# Exploring a minibinder's interface with Protein Abitram

The binder covers a surface of Protein Abitram, from Gastropoda, formed by strands and the loops and helices around them. Hydrophobic side chains lie here among charged residues and exposed backbone groups. Nothing described below has been made or tested, and all structures and binding effects are computed predictions.

Target sequence: MIESDFESPLPHRSNHNDKPPSVIERYFKKRYKTDNKYEDQLVLTHSNRVCVVCVANSHPLIEQKKSVTSVSFGEEGWNRLDNKFSGKSKRGAQWLDCKAPLCEVTCSDGTKYTLVCCVKGQLIEVNENLQKTPQLLIDKPHGEGYLAVILPGLKWFEHEMKQLKSEEDYQNELEKRLHNS

Starting binder, 73 residues: QPGSIFYSLMYGEPVPEESVKKLVRAIYDQEYGGKDDEESIREAARDLHENYFPGMPLEELLEILRELVRERR

Modelled complex:
């Protein structure tokens, strides 16, 4: 059968397929951060190397359909809302390691989750709308519920992408999880 | 969010000028920070044009960079 992974069309859901591929399909590749708690995150990597960090559909927040009461972009020791781009300041925008926290998510049942940067780079923006409308994180996780935009440095970009799972490797990981549960 | 880089990237909308400047500043600081001579500015503009904004005229990128350099002085 056909073996080309990069020729797969985007999941463009329409029985009337007379429209061009979506922006995601044309400009983004999906990479995934996984761990042993299955708190997976999705990184949408633009063809110009800009990354959009999201929650993956397999994350307990989405899979268990949690009700989110708050999203905080800061705790003691770090604050992603204090990110400066303008003026003569030498401080500039924050540089984050791949494990740096982006936000703390609190659910109505008291469960808390930390979502992380996933990709070493400069913090370009966080989705401040999640503070007012935290349920977007669950309802539109790869659209209006995105977490942050990161600009990785060119010299470590390729290394960072290798640390994340490709779509194929991620689907294999998900299959293994089904067999082990 | 008008002016959000997210919306420019995800929905194929025209890149708002403020989003361009924000991303250009980040790239410039990351790759060219502290270099403010005309030769360095021209080099940065070519890099931005070739690798990030091939649809934007080089002259527009140069003007954005010159403005950013003036802000830093």
């Amino acid at each position: 059968m056909i073996e080309s992974d990069f020729e797969s069309p985007l999941p463009h859901r329409s029985n009337h397929n007379d429209k061009p591929p979506s922006v995601i399909e044309r400009y983004f590749k999906k990479r995934y951060k996984t761990d042993n708690k299955y708190e997976d995150q999705l990184v949408l990597t633009h063809s110009n190397r800009v990354c959009v960090v999201c929650v993956a559909n397999s994350h307990p927040l989405i899979e268990q359909k949690k009700s989110v009461t708050s999203v905080s972009f800061g705790e003691e020791g770090w604050n992603r809302l204090d990110n400066k781009f303008s003026g003569k300041s030498k401080r500039g925008a924050q540089w984050l390691d791949c494990k740096a926290p982006l936000c703390e998510v609190t659910c109505s049942d008291g469960t808390k989750y930390t979502l992380v940067c996933c990709v070493k780079g400069q913090l370009i923006e966080v989705n401040e709308n999640l503070q007012k409308t935290p349920q977007l994180l669950i309802d539109k996780p790869h659209g209006e519920g995105y977490l942050a935009v990161i600009l990785p440095g060119l010299k470590w970009f390729e290394h960072e992408m290798k640390q994340l799972k490709s779509e194929e490797d991620y689907q294999n990981e998900l299959e293994k999880r089904l067999h082990n549960s | 969010q008008p002016g959000s880089i997210f919306y420019s990237l995800m929905y194929g909308e025209p890149v708002p000028e403020e989003s361009v400047k924000k991303l250009v500043r980040a790239i410039y600081d990351q790759e060219y920070g502290g270099k403010d001579d005309e030769e360095s500015i021209r080099e940065a503009a070519r890099d931005l044009h070739e690798n990030y904004f091939p649809g934007m005229p080089l002259e527009e990128l140069l003007e954005i960079l010159r403005e950013l350099v003036r802000e830093r002085r």

At the start, binder helix 1 reaches from target E125 and Y146 to I24 and F28. Helix 2 runs past target F85, W95 and L151, and helix 3 meets target N48. Each trial modifies the best design so far and is compared with it. Substitutions always refer to the binder.

## 1. K22D+Y52N

This pair ranks worse than the starting design. Beforehand, binder K22 in helix 2 lies against target F85, and binder Y52 in helix 3 against target N48. Both replacements are shorter and offer less nonpolar surface, which may weaken those contacts. The variant cannot be placed reliably on the target, and neither substitution can be singled out.

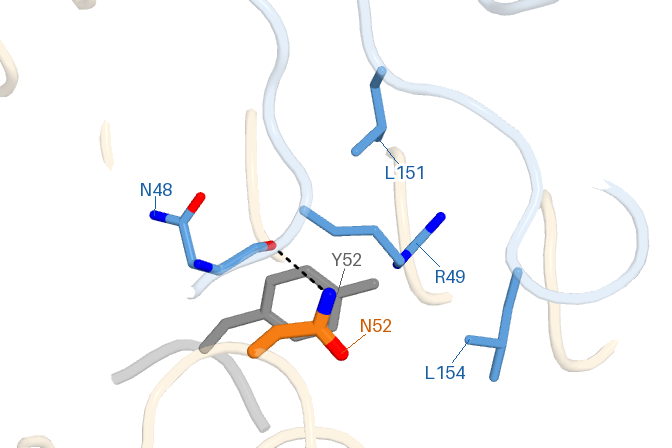
Binder Y52N near target N48, R49, L151 and L154, with the old side chain in gray, the new one in orange and target residues in blue. Dashes in these pictures mark polar contacts in a single prediction; the discussion ignores those that don't recur across predictions.

## 2. E71Q

Predicted affinity is essentially unchanged. Binder E71, in helix 4, only grazes target G87 and K88, and the neutral glutamine makes no lasting contact. The negative charge seems to matter little here, and the starting design stays.

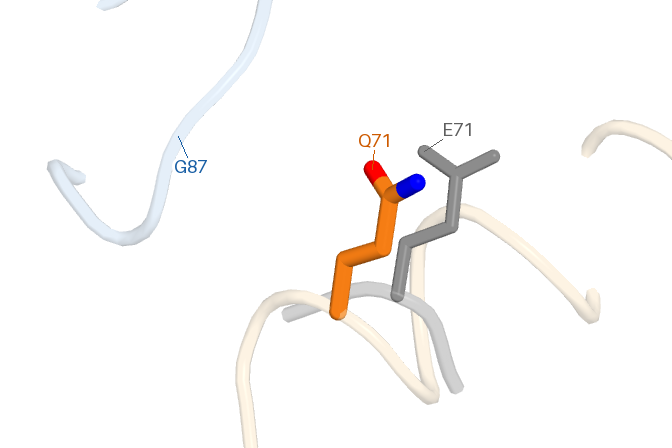
Binder E71Q near target G87.

## 3. A26V

Predicted affinity increases. Binder A26, in helix 2, scarcely reaches target F85, Q122, I124 and L151, whereas valine nestles against them all. Its extra methyl groups probably fill space in this largely hydrophobic hollow. A26V is carried forward.

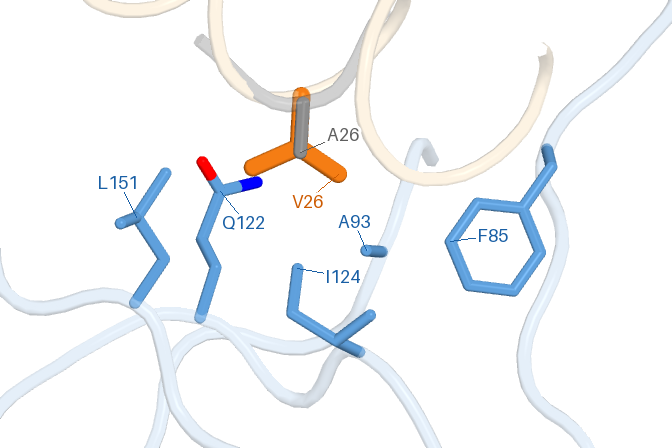
Binder A26V among target F85, A93, Q122, I124 and L151.

## 4. L23V+N51L

Together these substitutions are predicted to weaken binding greatly. In helix 2, binder position 23 contacts target I124 as either leucine or valine. In helix 3, the backbone hydrogen bond between binder N51 and target N48 gives way to a glancing contact, and binder Y52 loses its hydrogen bond to the N48 backbone. Disruption around N48 is a plausible cause, although valine's smaller size could also contribute. The pair is discarded.

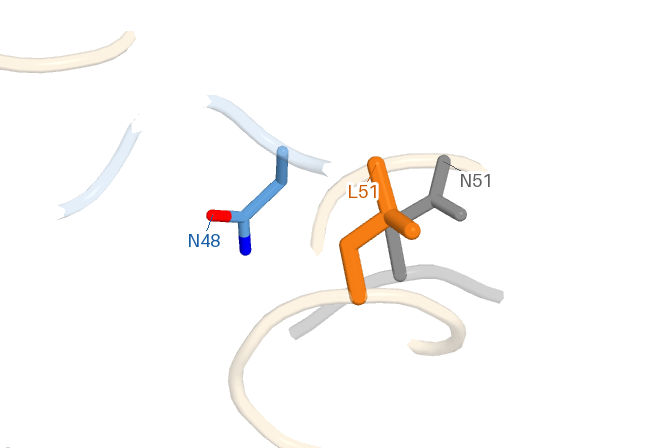
Binder N51L near target N48, with the old binder laid onto the new pose.

## 5. R25K+N51R

The predicted effect is negative. Binder R25, in helix 2, rests against target F85 and hydrogen-bonds to its backbone, while lysine keeps only the packing. Binder N51 had a backbone hydrogen bond with target N48, but arginine instead brings positive charge close to target R49. Binder Y52 also loses contact with target V50. Lost bonding, charge repulsion or both could be responsible, and neither substitution is kept.

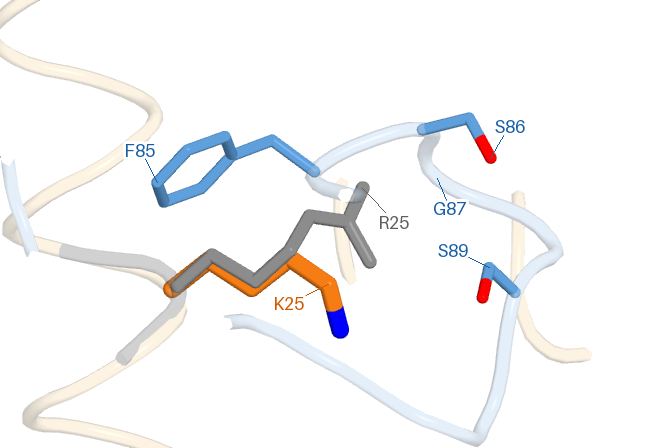
Binder R25K beside target F85, S86, G87 and S89.

## 6. P54A

This variant ranks far worse and is dropped. Neither proline nor alanine at this binder loop position makes sustained contact with the target, so contacts do not explain the result. Proline restricts the backbone and might hold the loop after helix 3 in a useful shape.

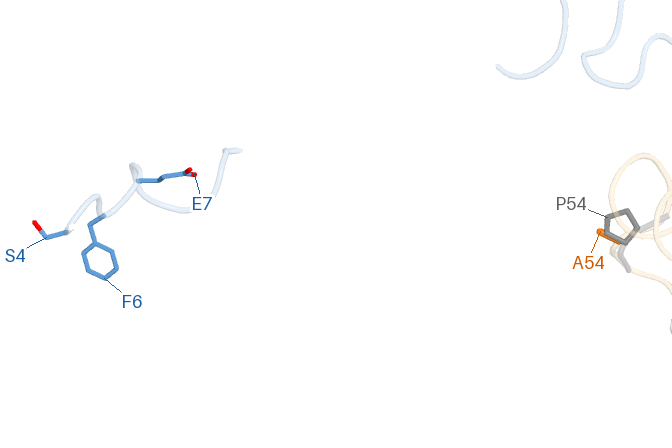
Binder P54A with the target's S4, F6 and E7.

## 7. P16S+P57D

Predicted affinity is higher with this pair, and both substitutions enter the best design so far. The two positions lie in binder loops and have no persistent target contact before or after. The interface offers no explanation, and either substitution could be responsible. Evidently, prolines in this binder are not all equally important.

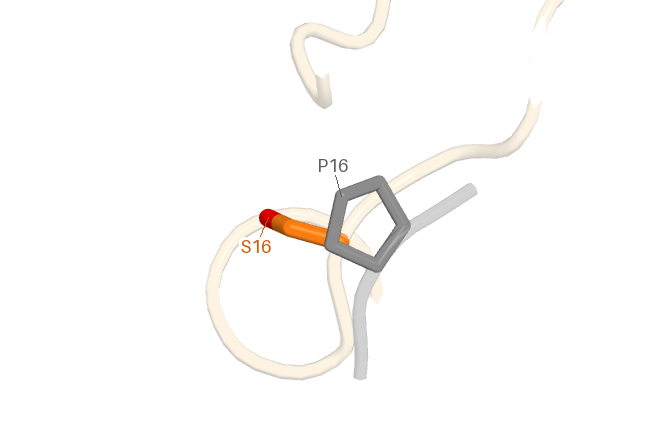
Binder P16S, with no target residue close enough to be drawn.

## 8. Y52N+E71K

Predicted affinity decreases sharply, so the pair is set aside. In the best design so far, binder Y52 lies against target N48 and V50 and hydrogen-bonds to the N48 backbone, while binder E71 contacts target G87. The variant's position on the target is uncertain. Y52N also appears in trial 1, making loss of the aromatic ring a suspect, but the charge reversal at 71 may matter too.

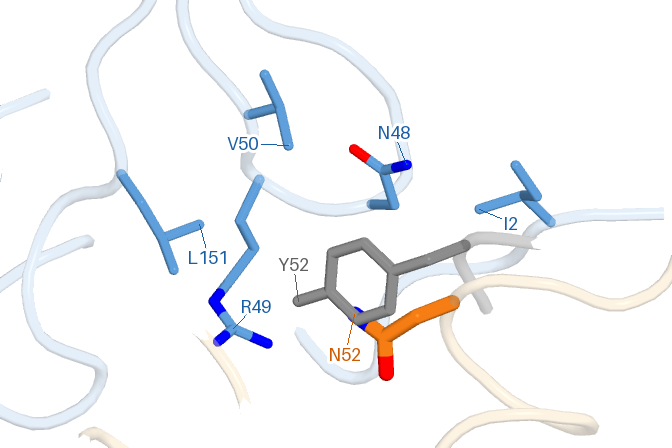
Binder Y52N near target I2, N48, R49, V50 and L151, with the variant laid onto the earlier design's pose.

## 9. F6K+R25K+Y52R

The combination has a strongly negative predicted effect and is not retained. Binder F6, in helix 1, normally sits against target V52, G143 and Y146 and forms a backbone hydrogen bond with E125. Binder R25 contacts target F85, and binder Y52 engages target N48 and V50. No dependable binding arrangement emerges for the variant. Replacing both aromatic rings with flexible, charged chains probably costs packing, though the individual effects cannot be separated.

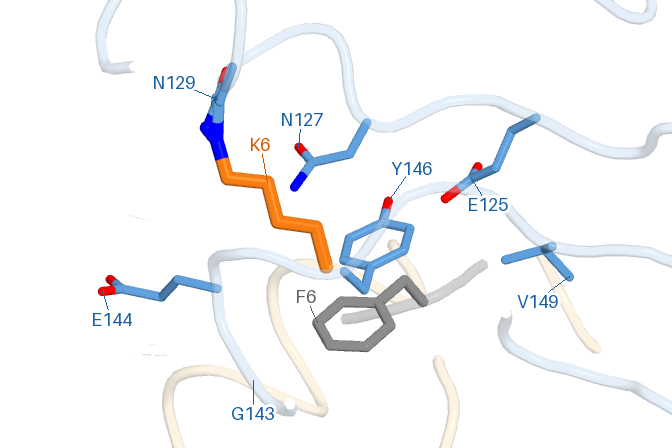
Binder F6K among target E125, N127, N129, G143, E144, Y146 and V149.

## 10. I5V+F6K+Y52I

Predicted affinity is much lower, and the best design so far stands. Binder I5, in helix 1, lies against target E125 and forms a backbone hydrogen bond with it. Valine shortens this side chain, while the other substitutions remove the rings that meet target Y146 and N48. Again, the variant cannot be positioned with confidence. Keeping binder position 52 hydrophobic does not rescue this combination, but F6K could be masking its effect.

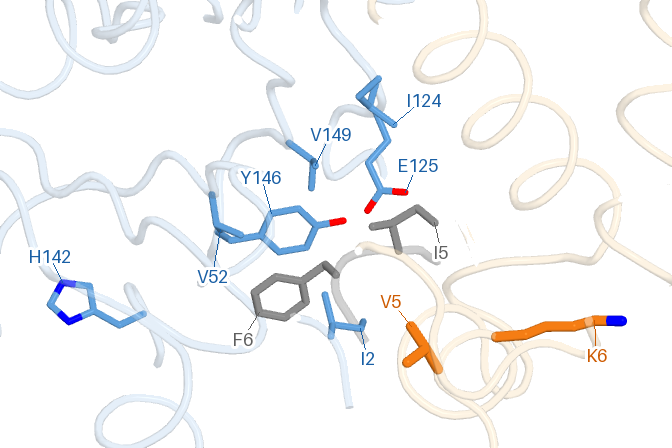
Binder F6K and I5V near target I2, V52, I124, E125, H142, Y146 and V149, with the variant laid onto the earlier design's pose.

## 11. I5R

This substitution is predicted to weaken binding severely. Arginine might seem a natural partner for target E125, yet it loses isoleucine's packing and backbone hydrogen bond there and finds no stable replacement. The binder shifts, and its F6 leaves target V52, G143 and Y146. New contacts, from binder S19 to target E125 and binder L23 to target V50 and L151, apparently fail to compensate. I5 is retained, and it probably helps seat helix 1.

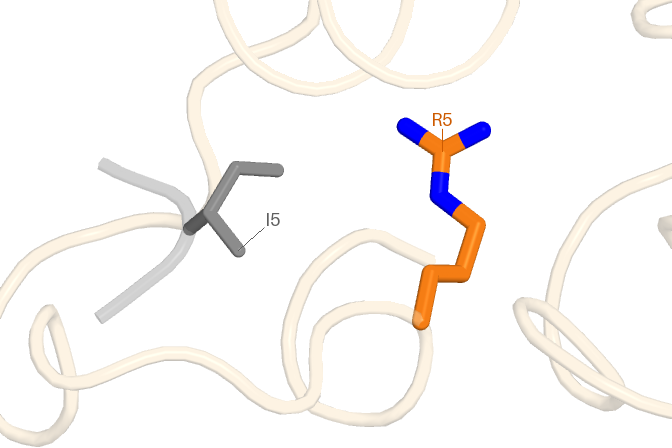
Binder I5R, with the old binder laid onto the new pose and no target residue close enough to be drawn.

## 12. S4Q

The variant ranks worse and is not kept. Binder S4, in the loop before helix 1, only brushes target E125 and Y146. Glutamine presses against E125 and hydrogen-bonds to Y146, so the visible contacts do not account for the decline. Restraining a longer polar side chain and stripping away its water may cost more than the new interactions return.

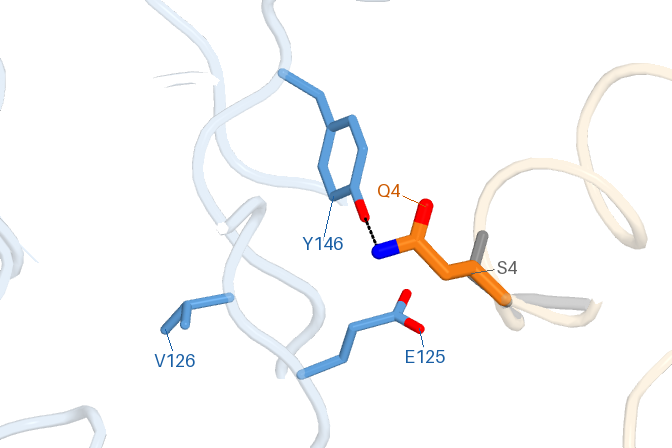
Binder S4Q beside target E125, V126 and Y146.

## 13. K22R+I27A+G55E

The predicted effect is positive, and all three substitutions are carried forward. In helix 2, binder R22 keeps lysine's contact with target F85 and adds a hydrogen bond to the target I124 backbone. Binder position 27 only skims target L151 before and after, and loop position 55 remains without a regular target partner.

Elsewhere, binder M10 gains contact with target V23, while binder Y52 loses its hydrogen bond to the target N48 backbone, suggesting that bond is dispensable. Arginine's broad hydrogen-bonding group is a plausible source of the gain, but no variant tests it alone.

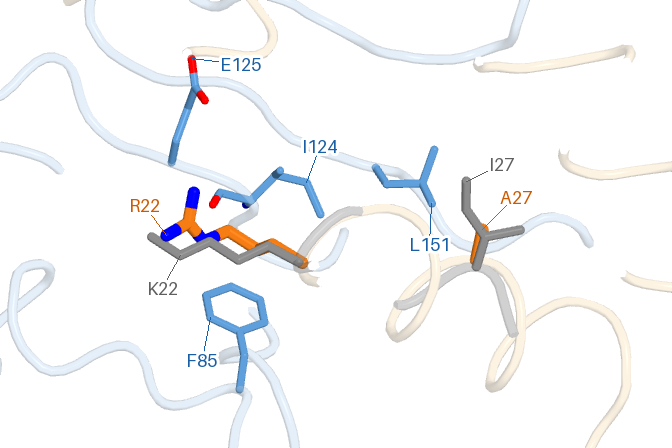
Binder K22R and I27A near target F85, I124, E125 and L151.

## 14. Q1G+D29R+P54A

Predicted affinity decreases steeply, and the combination is rejected. At the binder's N-terminus, Q1 lightly touches target V126 through N129 and Y146, while glycine merely grazes N129. In helix 2, binder D29 has no consistent partner, but arginine hydrogen-bonds to the backbone of target S86 and G87. Binder position 54 still makes no sustained contact. Since P54A alone is very unfavorable in trial 6, it may explain the loss and hide any benefit from D29R.

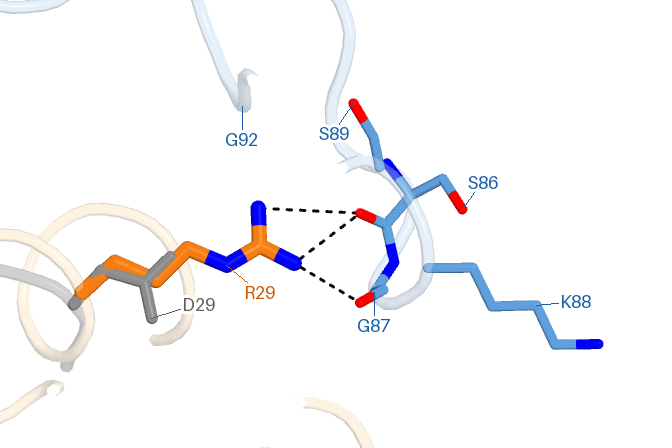
Binder D29R beside target S86, G87, K88, S89 and G92.

## 15. D36E

This variant ranks about the same and is not adopted. The substitution lengthens an acidic side chain in a binder loop, and neither form holds a contact with the target. Binder V26 loses contact with target F85, without an evident predicted cost.

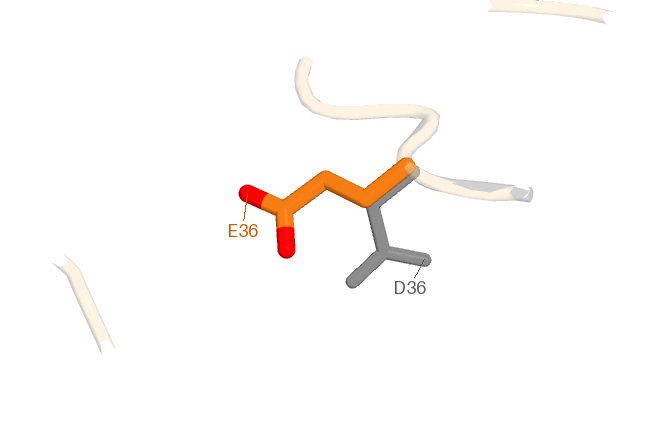
Binder D36E, with no target residue close enough to be drawn.

## The final design

The best design overall comes from trial 13 and carries P16S+K22R+A26V+I27A+G55E+P57D. It ranks far better than the start, and its interface is predicted with confidence.

Final sequence: QPGSIFYSLMYGEPVSEESVKRLVRVAYDQEYGGKDDEESIREAARDLHENYFPEMDLEELLEILRELVRERR

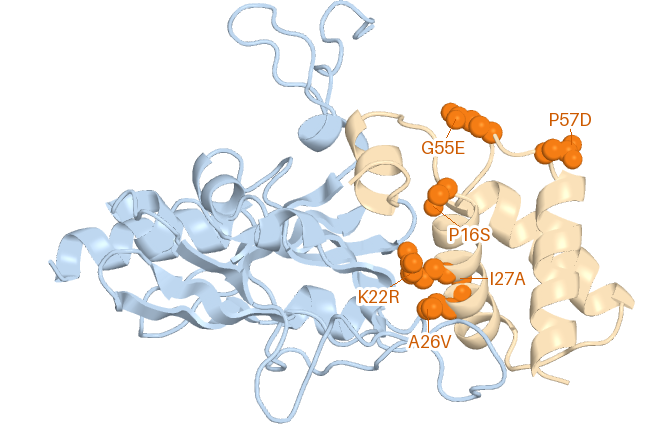
The whole final complex, with the target in pale blue, the binder in pale orange and side chains that differ from the start as orange spheres.

## What this target wants from a binder

The predictions favor hydrophobic side chains along binder helix 1: I5 against target E125, aromatic F6 against V52, G143 and Y146, and backbone hydrogen bonds from both to E125. Binder L9 and M10, never varied, extend this face to target H46 and V50 and to V23, I24 and F28, respectively.

In helix 2, the clearest predicted gain comes from valine at 26, against target F85, Q122, I124 and L151. Binder L23 also covers target I124. Around them, long polar side chains appear well suited: binder R22 bonds to the backbone of target I124, and binder R25 to that of F85 and S89. Binder Q30, also never varied, contacts target W95 and L151 and hydrogen-bonds to R49, Q122 and the L151 backbone.

Target R49 also forms a salt bridge with binder E31 and a hydrogen bond with binder Y52, which lies against target N48 and V50. The predictions favor keeping F6, N51 and Y52, although these are only replaced in combinations. They argue directly against arginine at binder position 5, glutamine at 4 and alanine at 54, and more tentatively against positive charge near target R49.